# Substitutions in a minibinder against a Parabacteroides goldsteinii fimbrillin family protein

Target sequence: MMFAGQQAAGNGTESDKTKAALNFQHKTTQLTFVAQLSGELAGTEWENKTVSVKEITIQNAQVPASLAFNTGTVNWKDAANLMVAGCNTALSTTACAPSVPVMVKPATDILVNIDLSVEGAIQSYTNLKIKKEDGSNLSTAEGFSHQVTFNITPPKTAQGAVGIEASAKIEAWKPGDAGKVDIQ

Starting minibinder, 68 residues: DELLKRVNVEFFDPDLPGGKRVRPTYDIVRDDDGEILLVPIELRDAETDEEIELHQVPIPKITIEGLQ

Backbone model:
Amino acid sequence: MMFAGQQAAGNGTESDKTKAALNFQHKTTQLTFVAQLSGELAGTEWENKTVSVKEITIQNAQVPASLAFNTGTVNWKDAANLMVAGCNTALSTTACAPSVPVMVKPATDILVNIDLSVEGAIQSYTNLKIKKEDGSNLSTAEGFSHQVTFNITPPKTAQGAVGIEASAKIEAWKPGDAGKVDIQ
Amino acid sequence: DELLKRVNVEFFDPDLPGGKRVRPTYDIVRDDDGEILLVPIELRDAETDEEIELHQVPIPKITIEGLQ
């Protein structure tokens, strides 16, 4: 192989010997996150307060390190917590804009943490298990996108608990554009 | 690892917020066992040239039609 170091972005590409087609079917699973209140803030401890999602953490996620051409196998990085920025707008009963998507190894029994900002004070909730709408545990799959909704119930009194449930909706992931790669 | 080639691909990703045209960059490398690997290096918004976090890099399914 002789063309080490070709680094031009947007470079027009043309194979003169060997062609590989990149089929952008996803070898990973996708997660996106939204949050919403389960009810109005009036009459709750959070009445007249601004509440937002500061950060979401996916526990023990594995992101891709590389793809082996001969086997089509993804080599995964070691499991680590993966942080996803929350939306910085005030929560309402309408779901917030989805988070940036993350592409990770398919997994079962997925645990997430969520940090809420309540008038700037951080409240952390850990070890939330993602469920499907039927109450069963989510198993993510290659080629599927999973939108996780945090349904957040404000506390009714100063001593009341915050309710947080994470529920996933599953959709088939759209194929990406085809690409070509010169492999030598 | 031996670097064989650095490539980029530009495509529209409808799954990013608002839909984005993106430009991932990959290295094609040969590891010590002789395996050819595709390694994601960076991801940019193709319109603005701003960096996007690497965990959003697509990993394609590859079909090879005449590997050397």

The target was a fimbrillin family protein from Parabacteroides goldsteinii, possibly a single domain of it. In the starting model, the binder's first strand lay along the target's C-terminal stretch, from Asp177 to Val181. Its third strand paired with target Leu67 and Phe69, and its fourth with target Ala21 and Asn23. Binder loops reached target Val100 to Val102 and Trp173.

All structures and effects below came from a structural model and remain plausible but untested predictions. Each mutant was built on the incumbent, the best design up to that point, and compared with it.

## The binder's tail and fourth strand

G66N was predicted to be tolerated, ranking about level with the starting design, which stayed the incumbent. Binder Gly66, in the C-terminal tail, had only grazed target Thr18. The mutant could not be placed reliably on the target, so nothing could be concluded about the asparagine's contacts.

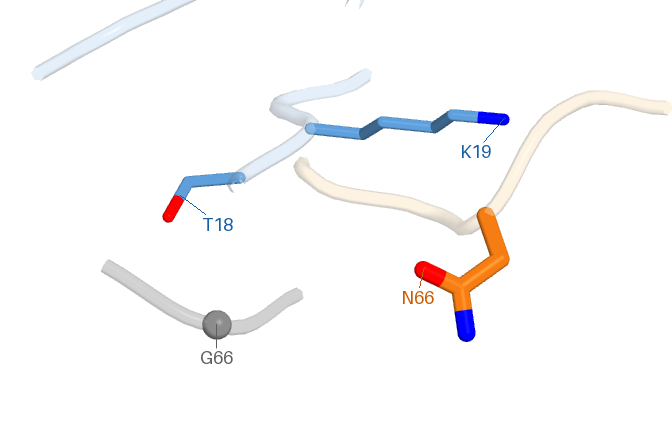
G66N near target Thr18 and Lys19, with the mutant overlaid on the earlier pose, the old residue in gray, the new side chain in orange and target residues in blue. The close-ups each come from a single predicted structure, whose polar contacts are dashed; only those that persist from model to model count as bonds in the text.

The mutant combining D15S, V22Y and K61Q was predicted to bind more tightly and became the incumbent. In a binder loop, Asp15 had hydrogen-bonded to target Trp173, whereas serine only brushed Trp173 and Lys174. Tyr22, on the second strand, came just within reach of target Pro101, where valine had made no lasting contact. Gln61, on the fourth strand, kept the lysine's backbone hydrogen bond with target Asn23 and its contact with Gln25.

The pose also shifted. Binder Arg6 and Asn8 formed backbone hydrogen bonds with target Gln184 and Asp182, and binder Val7 met target Ile183. Binder Phe12 lost its bond to target Asp177, and binder Pro17 and Pro60 left target Pro101 and Leu22, respectively. The extended strand pairing may have outweighed these losses, but no single substitution could be credited.

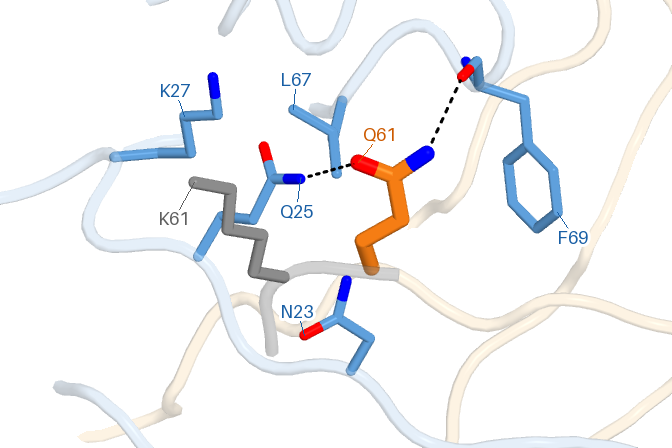
K61Q with target Asn23, Gln25, Lys27, Leu67 and Phe69.

P14L, Q61R and E65Q together ranked worse and were discarded. Binder Pro14 had rested against target Pro175 and Gly176, while leucine met Lys174 instead. Arg61 lay against target Leu67 and Gly72 without the backbone bond to Asn23. In the tail, Gln65 lost the glutamate's backbone bond with target Lys19 and only skimmed Gln6 and Ala20. Weaker backbone pairing was a plausible cause, though the three effects could not be separated.

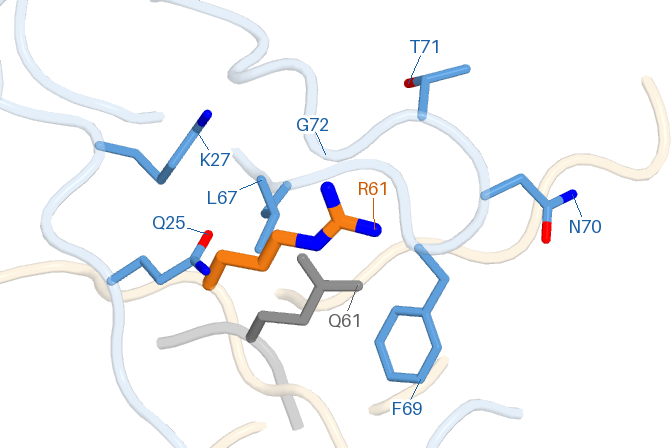
Q61R among target Gln25, Lys27, Leu67, Phe69 and Gly72.

E65P made no appreciable difference to predicted binding, and the incumbent was retained. Proline, which has no backbone NH to donate, gave up the bond with target Lys19 and lay against target Phe3. Binder Val9 gained contacts with target Ala178 and Val181. The bond to Lys19 therefore appeared dispensable, or at least replaceable by nonpolar contact.

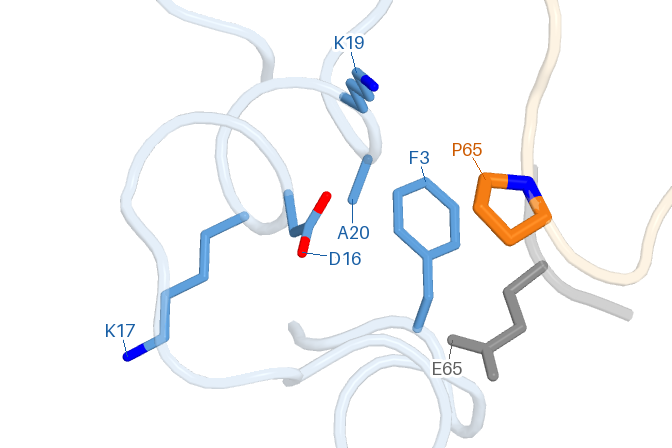
E65P with target Phe3, Asp16, Lys17, Lys19 and Ala20.

## The first and third strands and neighboring loops

F11Y was predicted to be advantageous and was carried forward. In the incumbent, Phe11 on the binder's first strand had only lightly contacted target Asp177, Ala178 and Gly179. Tyrosine settled against target Phe24 and Gly176. An aromatic ring with a polar tip plausibly suited a spot bordered by both a phenyl ring and target backbone. Binder Val9 again gained target Ala178 and Val181, but that had also happened with E65P, so it was unlikely to be the whole explanation.

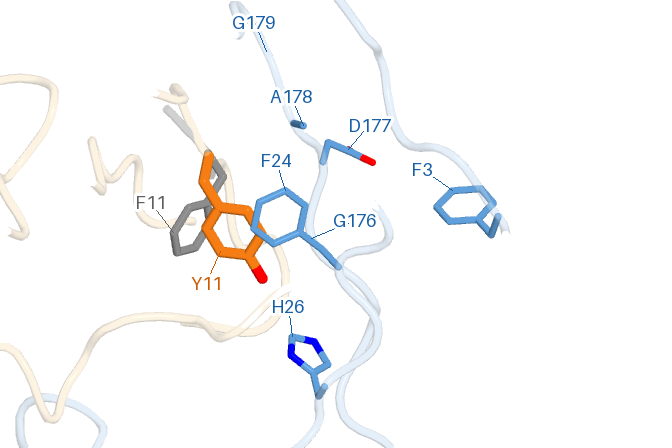
F11Y with target Phe24, His26 and Gly176 to Gly179.

With Q56G the binder was predicted to bind more weakly, and the mutant was dropped. Gln56, in the loop before the fourth strand, had leaned on target Val100. Glycine lost that contact and made a backbone hydrogen bond with target Met103 as the pose shifted. Binder Asp13 gained a bond to target Gln30, among other new contacts, but binder Glu10 lost its backbone bond with target Gly179, and binder Ile64 left target Ile183. Removing the side chain may have loosened the loop and disturbed distant parts of the interface.

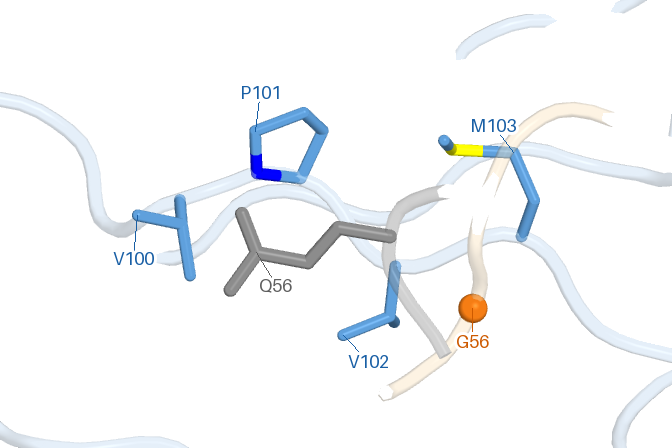
Q56G beside target Val100, Pro101, Val102 and Met103.

I36L ranked better, giving a new incumbent. On the binder's third strand, both isomers formed a backbone hydrogen bond with target Phe69 and lay against that residue. The visible gains were elsewhere: binder Pro17 reached target Pro98, and binder Ile59 reached target Lys27 and Thr28. Leucine branches farther from the backbone and may have fitted the ring more comfortably, but the local contacts did not explain the result.

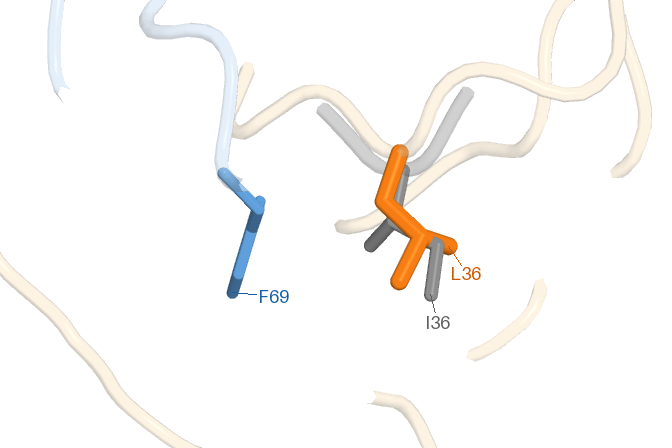
I36L next to target Phe69.

For K5Y, predicted binding was essentially unchanged, and the substitution was not adopted. Lysine and tyrosine both rested on target Ile183 near the start of the binder's first strand. Apparently the lysine's aliphatic stem and an aromatic ring served about equally well there.

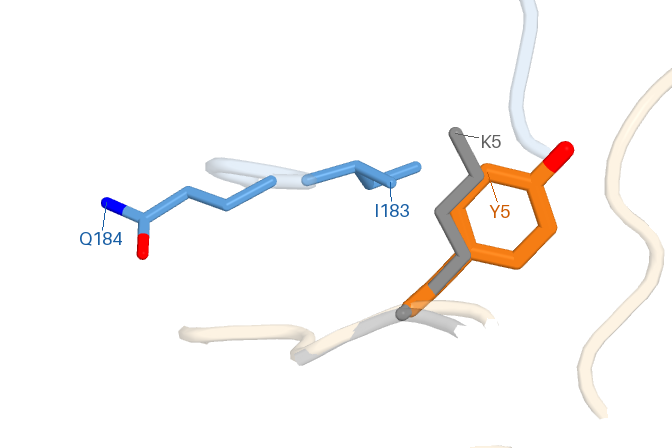
K5Y alongside target Ile183 and Gln184.

I64F was predicted to be damaging, so isoleucine stayed. Binder Ile64, just past the fourth strand, had contacted target Ala20, and phenylalanine reached Phe69 and Ile183 as well. However, binder Gln61 lost its backbone bond with target Asn23, binder Ile62 left target Phe69, and binder Ile59 left target Lys27. The larger ring seemed to win its contacts by displacing the adjoining strand.

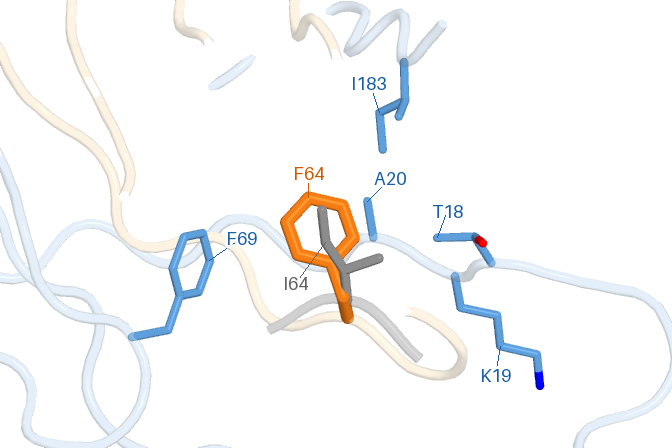
I64F among target Thr18, Lys19, Ala20, Phe69 and Ile183.

The mutant carrying L4D, P17K, L37I and E65M was predicted to bind far worse and was rejected. Binder Leu4 had grazed target Gln184 and binder Pro17 had sat against target Pro98, but neither charged replacement held a contact. Ile37, on the third strand, added target Leu67 to the leucine's contacts with Ser66 and Ala68. Met65 traded the bond and contact with target Lys19 for contact with Ala21. Placing charges at formerly nonpolar positions may have been costly, but these modest contact changes did not account for so large a drop.

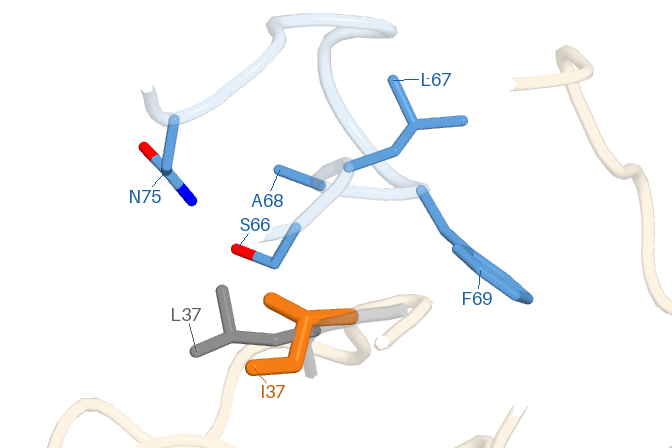
L37I with target Ser66, Leu67, Ala68, Phe69 and Asn75.

E10I ranked worse and was set aside. Glu10, on the binder's first strand, had formed backbone hydrogen bonds with target Gly179 and Lys180 and lain against Lys180. Isoleucine kept no stable contact, and binder Arg6 also lost its backbone bond with target Gln184, despite some gains elsewhere. Isoleucine normally favors strands, so the loss suggested that an acidic side chain beside the target's lysine had helped hold the pairing in place.

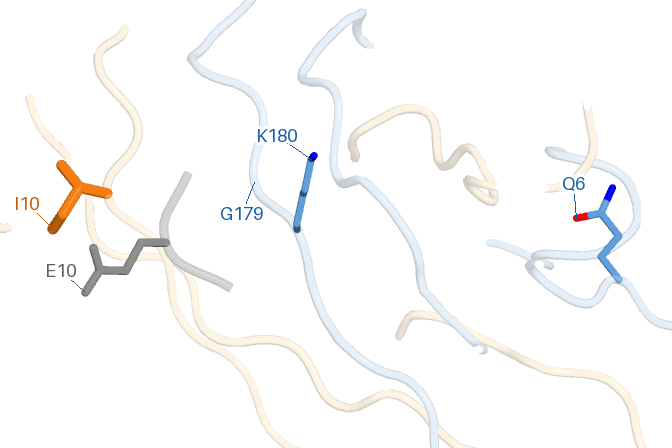
E10I near target Gln6, Gly179 and Lys180.

K5I, P17E, R21K and I28K in combination were predicted to be severely damaging, and the incumbent stood. Binder Lys5, Pro17 and Ile28 had contacted target Ile183, Pro98 and Phe69, respectively, while binder Arg21 had no persistent partner. The model found no dependable placement for the mutant, so its contacts were unknown. Putting lysine against Phe69 and glutamate against Pro98 was chemically unpromising, but neither was tested alone.

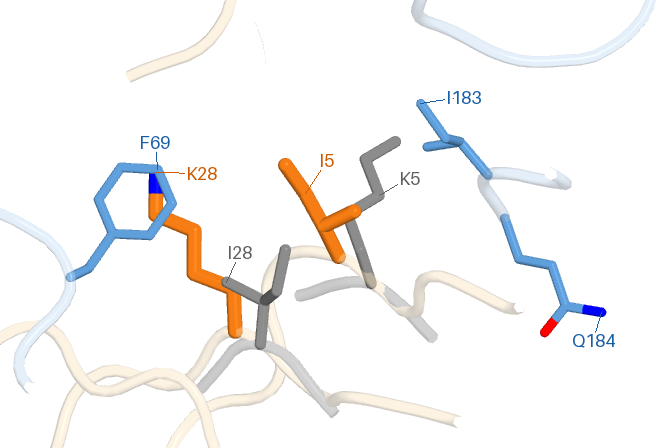
K5I and I28K with target Phe69, Ile183 and Gln184.

## Around the target's Phe24 to Thr28 loop

The combination of K5Y, P58D, E65P and G66N was predicted to bind better and replaced the incumbent. Binder Pro58 had rested on target Phe24. Aspartate instead hydrogen-bonded to target His26, Thr28 and the Lys27 backbone, and lay against Trp173. A short carboxylate was a good chemical match for this cluster of hydrogen-bond donors.

Binder Tyr5 stayed on target Ile183, Pro65 touched target Lys19 without the backbone bond, and Asn66 had no regular partner. Binder Leu37 and Leu38 lost side-chain contact with target Ser66 and Leu67, respectively. K5Y, E65P and G66N had each been neutral in earlier backgrounds, but P58D was never tried alone, so the gain could be assigned only to the set.

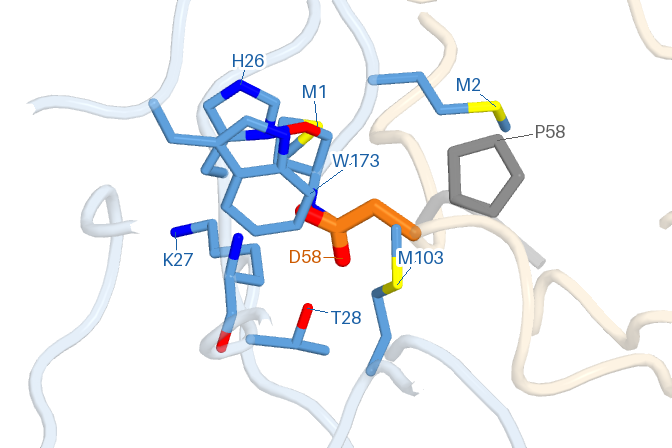
P58D with target His26, Lys27, Thr28, Met103 and Trp173.

P60F was predicted to tighten binding and was kept. Proline and phenylalanine both contacted target Phe24 from the loop before the binder's fourth strand, but the aromatic ring probably offered a broader surface. Other contacts appeared too: binder Tyr11 hydrogen-bonded to the backbone of target Gly176, binder Pro14 met Gly176, and binder Asp58 bonded to the backbone of target Thr28. A better fit at Phe24 may have steadied both neighboring target loops.

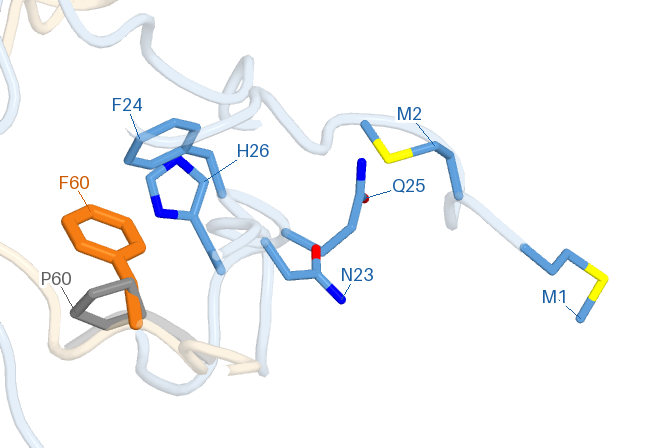
P60F beside target Asn23, Phe24, Gln25 and His26.

E10R, L37I, L38A and F60M together ranked far worse and were not kept. Binder Glu10 had paired with target Gly179 and Lys180, Leu38 had paired with target Leu67, and Phe60 had lain against target Phe24. Binder Leu37 had only skimmed the target around Ser66 to Phe69. No trustworthy complex emerged for the mutant. Arginine beside Lys180, a truncated side chain on the third strand and the missing aromatic ring were all possible causes.

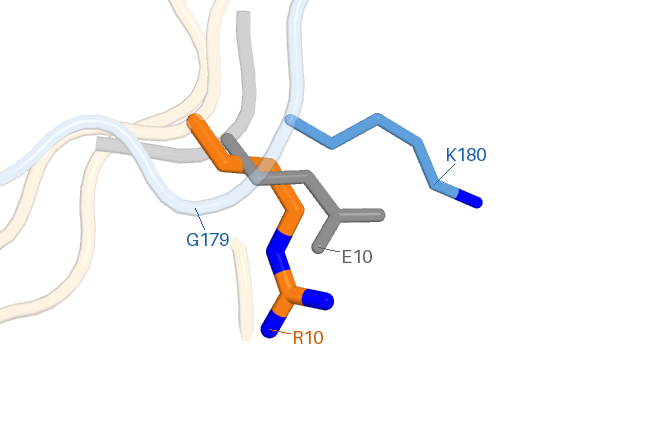
E10R near target Gly179 and Lys180.

## The best design and the target's preferences

The best design was the incumbent established by P60F. It carried K5Y, F11Y, D15S, V22Y, I36L, P58D, P60F, K61Q, E65P and G66N, ranked far better than the start, and had a confidently predicted interface.

Its sequence: DELLYRVNVEYFDPSLPGGKRYRPTYDIVRDDDGELLLVPIELRDAETDEEIELHQVDIFQITIPNLQ

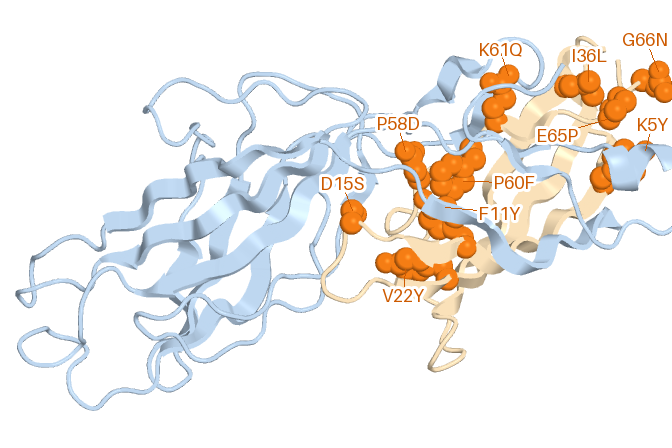
The whole final complex, with the target in pale blue, the binder in pale orange and the side chains that differ from the start as orange spheres.

The predictions favored a binder that paired backbones with the target along three stretches. Binder positions 6, 8, 10 and 12 paired with the target between Asp177 and Gln184, positions 36 and 38 with target Phe69 and Leu67, and positions 61 and 63 with target Asn23 and Ala21.

Among side chains, single substitutions supported binder Tyr11 and Phe60 against target Phe24, Leu36 against target Phe69, and Glu10 beside target Lys180. They also favored glutamine over glycine at binder position 56 and isoleucine over phenylalanine at 64. Binder Asp58 suited the polar target loop from His26 to Thr28, although its separate contribution was unknown. Binder positions 5, 65 and 66 tolerated the single substitutions tried.

The predictions argued against changes that disturbed strand pairing, even when they added contacts elsewhere. On weaker evidence, drawn only from combined mutants, they also disfavored charges at the nonpolar binder positions 17 and 28, and a positive charge facing target Lys180.